Student: The target is a GCN5-related N-acetyltransferase from Thermoproteaceae, and the binder is a nanobody.

Target sequence: MRSGIEVRQCGLNIIDLVEDLERRIFRPSEVYTRGFLEWLCENCSNSSYVAVKDGVYVGYIITCIDRPGQGHVVSLGVLAEYRRMGVGRLLMCSSICRLRGIVDSIVLEVRVSNDAAINLYRSLGFRIHHTIPGYYSDGESAYFMVLDNEYLNQAYLKCQCGSEQG

Starting nanobody: EVQLVESGGRLVRTGGSLRLSCAASGDTFSIPVMGWFRQAPGKEREVVAEINVARGRIWHADFVKGRFTISRDNAKNTVYLQMNSLKPEDTAVYYCAAYIRLPRGGFYLHWGQGTQVTVSS

This is the structural model for those sequences.
Amino acid sequence: MRSGIEVRQCGLNIIDLVEDLERRIFRPSEVYTRGFLEWLCENCSNSSYVAVKDGVYVGYIITCIDRPGQGHVVSLGVLAEYRRMGVGRLLMCSSICRLRGIVDSIVLEVRVSNDAAINLYRSLGFRIHHTIPGYYSDGESAYFMVLDNEYLNQAYLKCQCGSEQG
Amino acid sequence: EVQLVESGGRLVRTGGSLRLSCAASGDTFSIPVMGWFRQAPGKEREVVAEINVARGRIWHADFVKGRFTISRDNAKNTVYLQMNSLKPEDTAVYYCAAYIRLPRGGFYLHWGQGTQVTVSS
Repeated sequence: MRSGIEVRQCGLNIIDLVEDLERRIFRPSEVYTRGFLEWLCENCSNSSYVAVKDGVYVGYIITCIDRPGQGHVVSLGVLAEYRRMGVGRLLMCSSICRLRGIVDSIVLEVRVSNDAAINLYRSLGFRIHHTIPGYYSDGESAYFMVLDNEYLNQAYLKCQCGSEQG
Repeated sequence: EVQLVESGGRLVRTGGSLRLSCAASGDTFSIPVMGWFRQAPGKEREVVAEINVARGRIWHADFVKGRFTISRDNAKNTVYLQMNSLKPEDTAVYYCAAYIRLPRGGFYLHWGQGTQVTVSS
């Protein structure tokens, strides 16, 4: 599943590619502006990654540290053609492993209708904490999901942190 | 709470110039990015220009490059849009916007009320 997929740090040097991925993956109402993506890549690059398969950029994750001890997955996206190939899991695990020893929890928001993403997050130990009504600009609610301190060590094991990948 | 107040929109002739202002007030401590969007009748809002508040990095959409310039006065938390060589297709409501960090995490794009710019032929 991970064979042939490479992760690289997400930074300003590839911002054009990140912007292109953003527009191809997300609904127009969800797309972050160029200026905000630049800000995210400047401030969160150490825990953010792009996925490359056969020279093609196929997905990305932006994960920031909100406050001491808390990671926050701000954006995760994979091109539709490359879904169900483990790219999303690999990107999540890259951030999770990088944050080992740095955070006590990782949090995120996800559309209540996005069953595929919710299932991925649950498989890594994220649990729904509550619903945020009307979170998205089209009126859809989000689940606020938490990978709590109690489950972080299992997530590190599931992601094989500190093995071949690092 | 943050307030964004635009000013400066009016009727101008093709080829004219106009300067828009957006003053941010309230809890502005952590605004990472501010910018200008526009919405013409029957169209979706589109980003015109943005500025990184801390670092001063600016960006302009291709359709306004060379004609519009975003700038800021950090001491007043005010962002400007200088609009030159105006064309009828620049007619729109212009909105100031800022990415705001929610107390519980996450970011949302906060909007001003808008100011009308009309370019007559």

Where is the site?

Tutor: It covers the target's R34 to E42 helix, loop residues Y32 and T33, and strand residues including D66, R67 and V74. Numbering runs sequentially along each chain, without an antibody scheme. Every structure and binding outcome here comes from computation rather than experiment. Each candidate is compared with the parent, the best design so far.

Student: I'll start with R55H+Y99M in the binder. R55, in CDR2, forms a salt bridge with target E42. Y99, in CDR3, rests against target Y32, T33 and F36 and hydrogen-bonds to T33's backbone. True or false: predicted binding changes very little.

Tutor: False; it deteriorates sharply. No reliable docked arrangement emerges. Losing the charge pair or the aromatic ring could be responsible, but the changes come together.

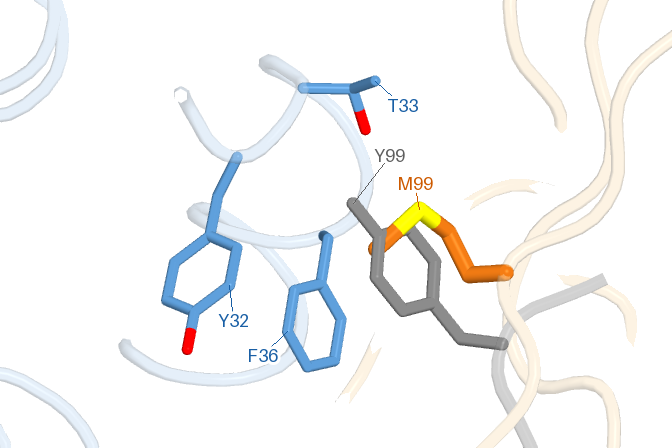
Y99M beside target Y32, T33 and F36, with the old side chain gray, the new one orange and target residues blue. The close-ups each come from a single predicted structure, whose polar contacts are dashed; only those that persist from model to model count as bonds in the text.

Student: V33, in CDR1, nestles against target G35, F36 and W39. Say whether V33E raises predicted binding.

Tutor: It doesn't; it lowers it greatly, and the binder's placement becomes uncertain. This nonpolar patch probably cannot compensate for burying a carboxylate.

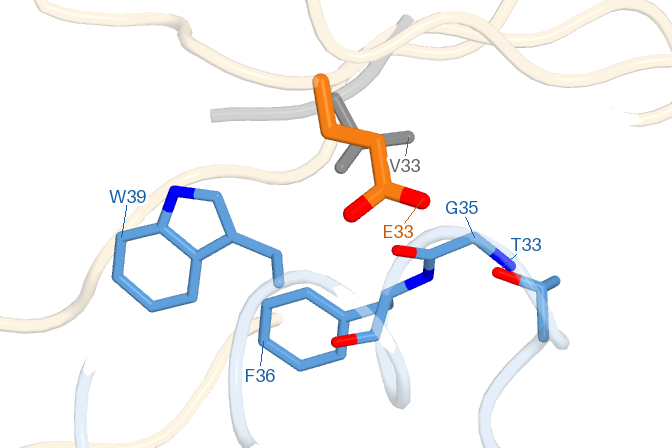
V33E laid onto the parent's pose, with target T33, G35, F36 and W39.

Student: CDR1's P32 lies against target W39, and CDR3's R104 grazes target F144. Should I expect P32L+R104E to leave binding intact, or change it?

Tutor: Expect a change for the better, making this the parent. L32 still meets W39, and E104 brushes target R67 and Q70. Binder E50, R55 and F107 gain packing against target G35, E42 and L40 respectively, while binder R101 loses its salt bridge to target D66. Leucine may cover the tryptophan better, though this pair isolates neither change.

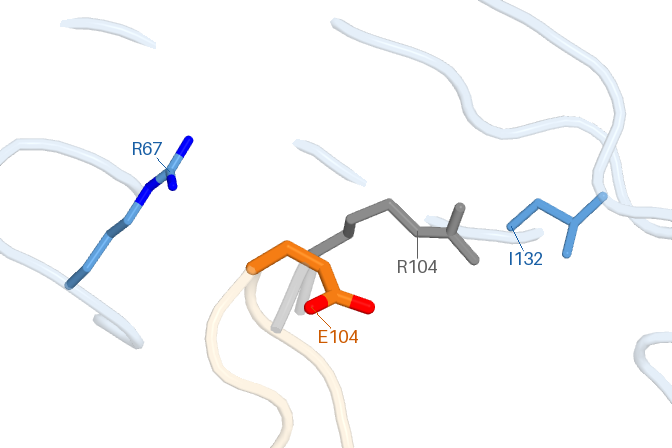
R104E with target R67 and I132.

Student: CDR2's E50 contacts target T33 and G35, hydrogen-bonding to the threonine and the glycine's backbone. CDR3's F107 sits among target F36, W39, L40 and V74. Is E50I+F107L likely to make the binder stickier?

Tutor: No, likely far less sticky, with no dependable pose. Isoleucine cannot make those hydrogen bonds and leucine offers less surface than phenylalanine, so either could be responsible.

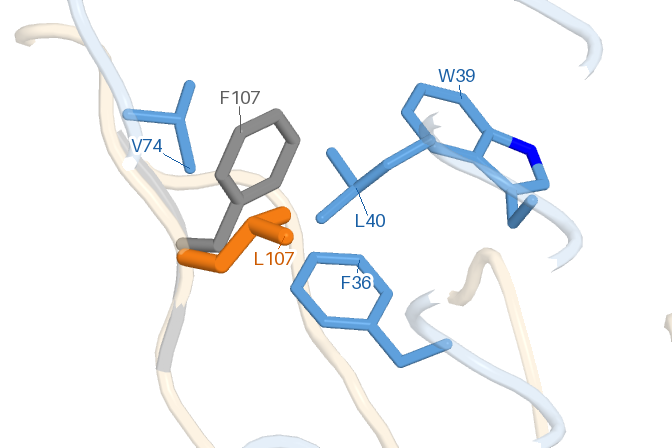
F107L laid onto the parent's pose, with target F36, W39, L40 and V74.

Student: In the parent, CDR2's N52 only skims target W39 and E42. With N52K, would the binder hold on more firmly?

Tutor: No, far less firmly, the prediction says, and it offers no trustworthy complex. Lysine may be too long here, or crowd positive charge beside binder R55 and R57.

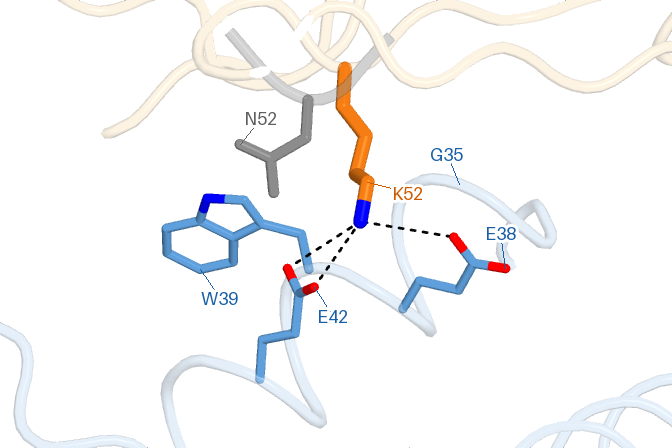
N52K with target G35, E38, W39 and E42.

Student: R55 leans on target E42 and pairs with its charge, while CDR3's R101 lies against target W39. Is R55K+R101Q predicted to be a stronger binder than the parent, or a weaker one?

Tutor: A stronger one, and it becomes the parent. K55 touches E42 only lightly, as Q101 does target D66, so the contacts don't explain the gain.

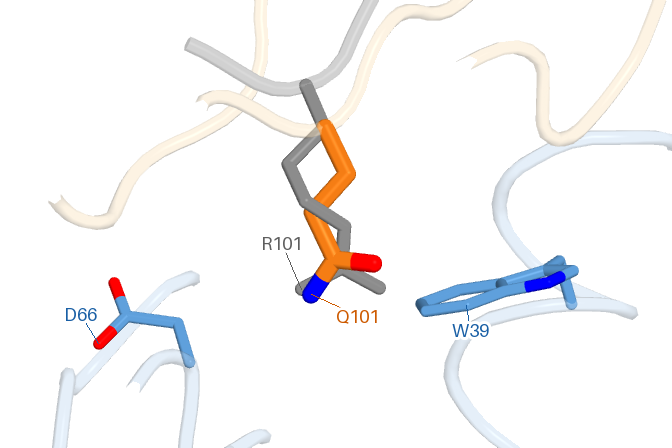
R101Q with target W39 and D66.

Student: L32 rests on target W39, and CDR3's G105 grazes target D66 and Q70. True or false: L32M+G105S changes predicted binding very little.

Tutor: False; it deteriorates greatly. M32 keeps the W39 contact, and S105 brushes target D66, H72, E109 and Y135. Binder G106 loses its backbone hydrogen bond to D66, and binder V33 its packing against target G35. The loop may need glycine's flexibility, though methionine could also contribute.

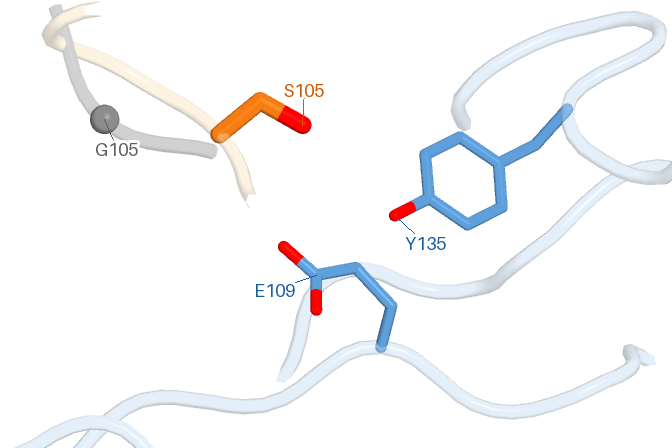
G105S with target E109 and Y135, the parent laid onto the new pose.

Student: Back to N52, at the edge of target W39 and E42. Say whether N52S raises predicted binding.

Tutor: It doesn't; it lowers it. S52 makes no lasting contact. Binder R57 gains packing against target E38, but V33 again loses target G35. With both lysine and serine faring worse, asparagine's size and polarity may suit this space.

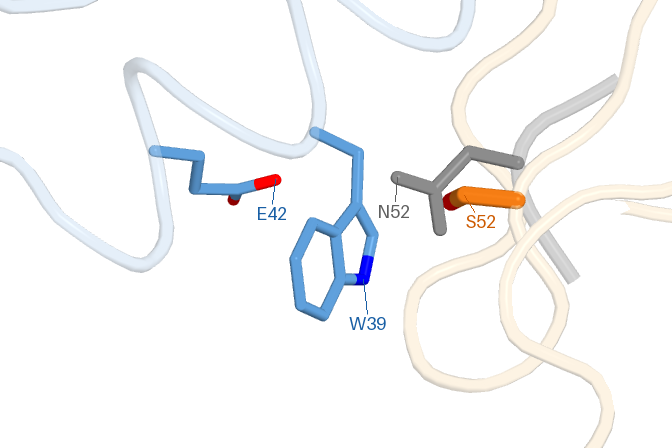
N52S with target W39 and E42.

Student: V33 now sits against target G35 and W39. Should I expect V33Q to leave binding intact, or change it?

Tutor: Expect a large change for the worse, with no convincing placement. Glutamine is neutral, so charge alone probably doesn't explain V33E. Both seem too long and polar for this spot.

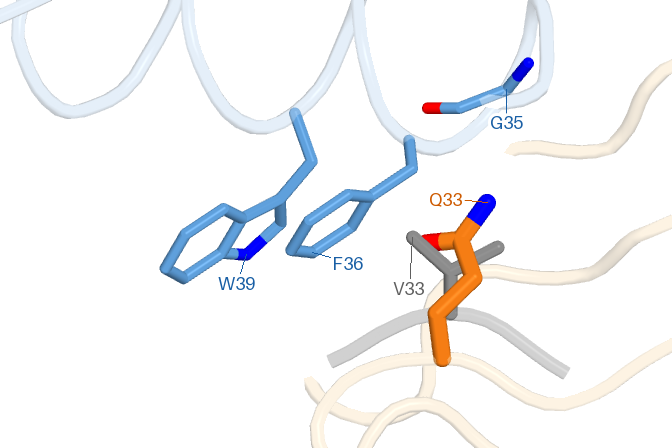
V33Q with target G35, F36 and W39.

Student: L32 meets target W39, and E50 hydrogen-bonds to target T33 and the G35 backbone. Is L32M+E50N likely to be stickier?

Tutor: No, likely much less sticky, and its pose is uncertain. Glutamate may cap the start of the target helix in a way neither asparagine nor isoleucine can, but neither replacement comes alone.

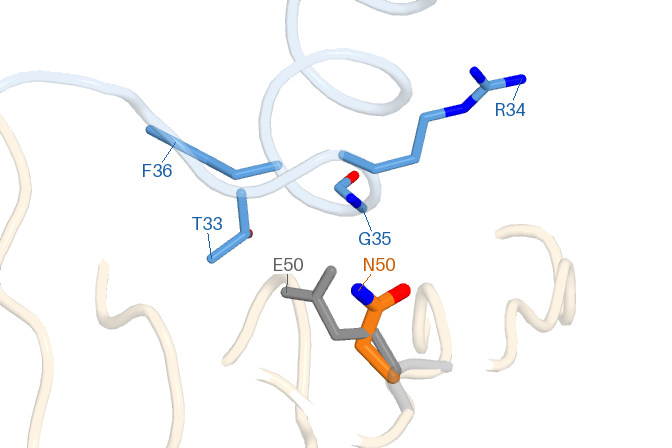
E50N laid onto the parent's pose, with target T33, R34, G35 and F36.

Student: E104 lightly touches target R67 and Q70. Would reverting it, E104R, give a firmer hold?

Tutor: No, the modelled hold is about as firm as before, so the parent stays. R104 hydrogen-bonds to R67 through its own backbone. Side-chain charge seems to matter little here.

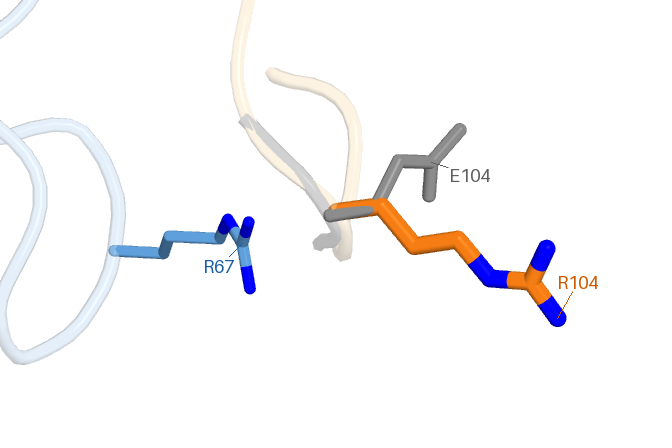
E104R with target R67.

Student: Y99 lies against target T33 and F36. Which better describes Y99N, stronger or weaker?

Tutor: Neither; it is predicted to bind equivalently, and isn't kept. N99 still meets F36, though both it and binder E50 lack packing against T33. The ring appears dispensable in this parent, so its loss is no sure explanation for R55H+Y99M.

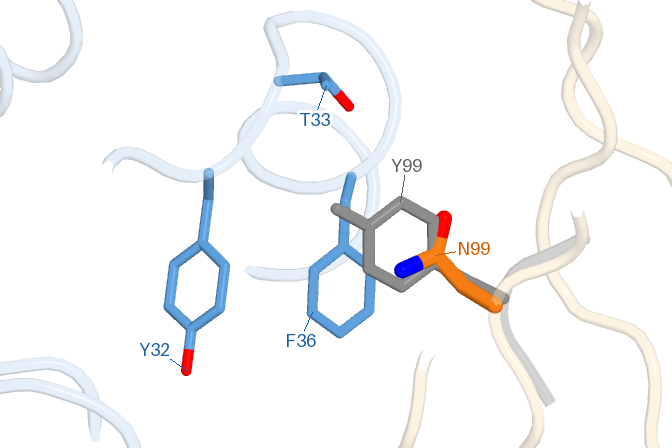
Y99N with target Y32, T33 and F36.

Student: CDR3's Y108 has no consistent contact with the target. True or false: Y108L changes predicted binding very little.

Tutor: False; it improves, and this becomes the parent. L108 makes no stable contact either, so contacts give no explanation. An effect on the loop carrying F107 is one possibility.

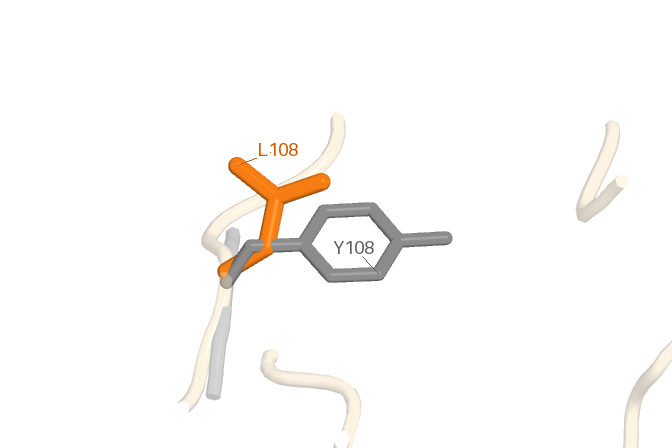
Y108L, with no target residue close enough to draw.

Student: L32 still rests on target W39. Say whether the reversion L32P raises predicted binding.

Tutor: It doesn't; it lowers it, although P32 meets W39, binder V33 gains target F36, and binder G106 gains a backbone hydrogen bond to target H72. This isolates a benefit of leucine, perhaps a better fit against the tryptophan.

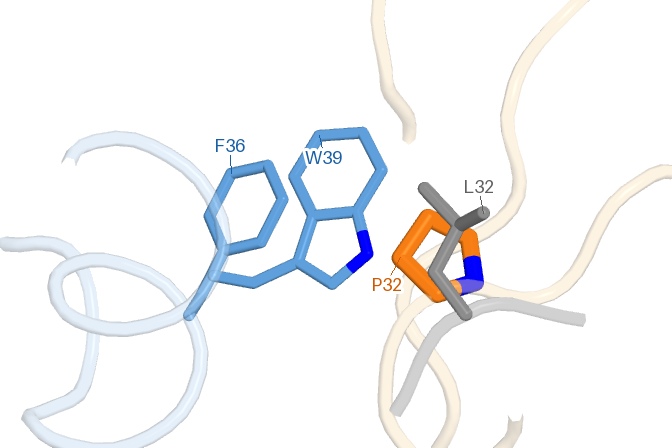
L32P with target F36 and W39.

Student: N52 skims target W39 and E42, and CDR2's W59 lies along target R34. Should I expect N52S+W59Y to leave binding intact?

Tutor: No, expect it to worsen. Y59 keeps R34, but S52 loses contact, and binder R57 loses its salt bridge to target E38. Binder V33 and Y99 gain target F36 and Y32 respectively. N52S is unfavorable alone, so tyrosine may not be to blame.

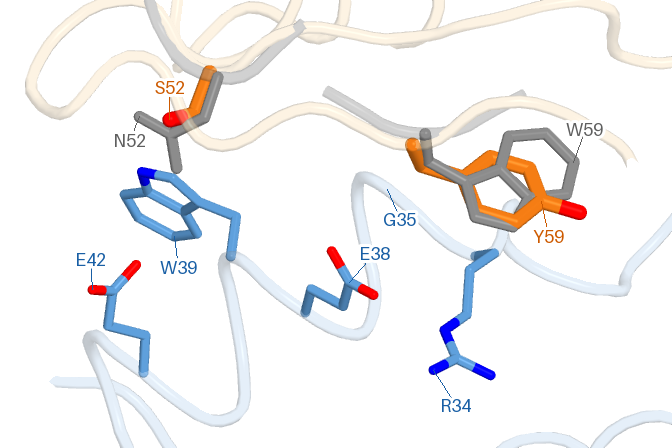
N52S+W59Y with target R34, G35, E38, W39 and E42.

Student: In CDR3, P103 grazes target R67, and F107 contacts target F36, W39, L40 and V74. Is P103Y+F107H likely to be stickier?

Tutor: No, likely less sticky. Y103 still grazes R67, but H107 keeps only F36. Binder V33 gains that same phenylalanine, while Q101 loses a hydrogen bond to target D66's backbone. Smaller, more polar histidine probably fills the hydrophobic patch poorly, though its effect isn't isolated.

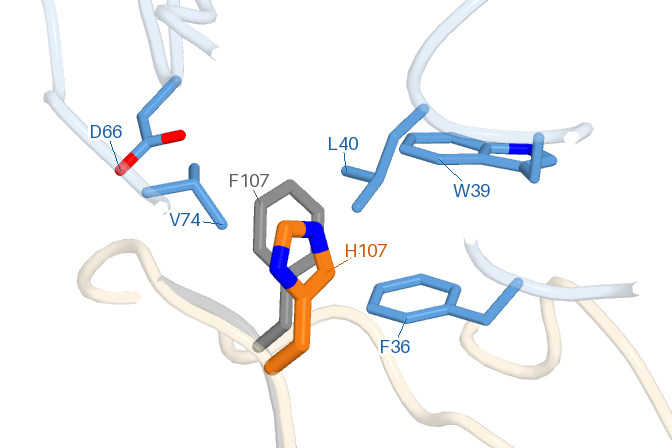
F107H with target F36, W39, L40, D66 and V74.

Student: CDR2's R57 forms salt bridges with target E38 and E42. Would R57M hold on more firmly?

Tutor: No, less firmly in the prediction. M57 merely brushes E42, and the likely cost is the positive charge that complements those glutamates.

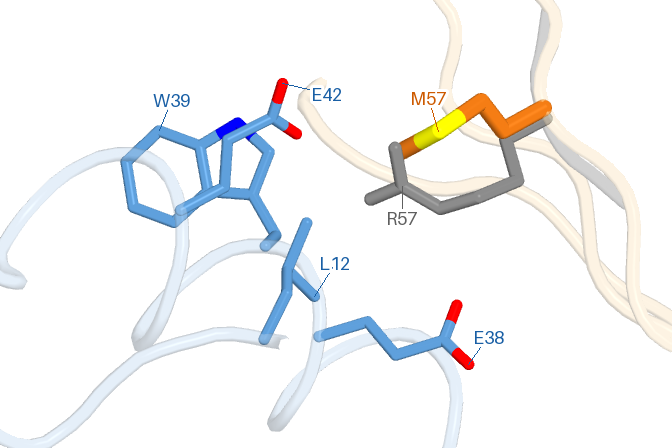
R57M with target L12, E38, W39 and E42.

Student: Which design ranks best overall?

Tutor: The one carrying P32L+R55K+R101Q+R104E+Y108L. It is predicted to bind far better than the start, with a confidently modelled interface.

Final nanobody: EVQLVESGGRLVRTGGSLRLSCAASGDTFSILVMGWFRQAPGKEREVVAEINVAKGRIWHADFVKGRFTISRDNAKNTVYLQMNSLKPEDTAVYYCAAYIQLPEGGFLLHWGQGTQVTVSS

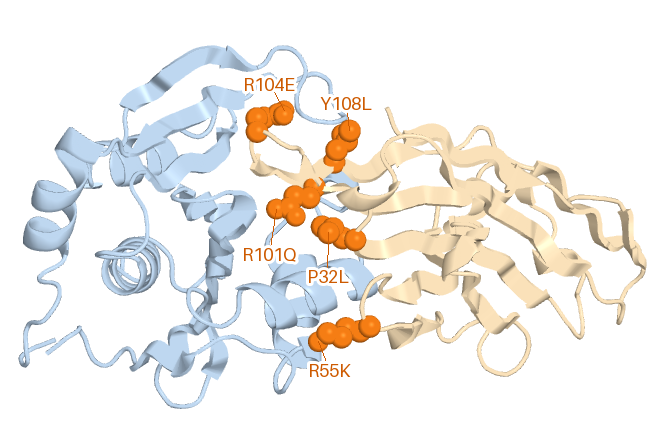
The whole final complex, target pale blue and binder pale orange, with side chains that differ from the start as orange spheres.

Student: So what does this target want from a binder?

Tutor: The predictions favor hydrophobic cover around target G35, F36 and W39: leucine at binder position 32, compact valine at 33, and probably phenylalanine at 107, reaching target L40 and V74. Binder W59 meets target R34, and framework F37 and V47 meet target T33.

Around that core, they favor positive charge facing the target's glutamates, with R57 pairing with E38 and E42, and K55 with E42 in the final model. Binder E50 hydrogen-bonds at the helix's start, and Q101 and G106 to target D66. Asparagine is preferred at binder position 52 and leucine over tyrosine at 108, while 99 and 104 show some latitude.

They disfavor long polar side chains at 33, lysine or serine at 52, proline at 32, and losing the charge at 57. Replacing binder E50, G105 or F107 also looks risky, though that evidence comes only from paired changes.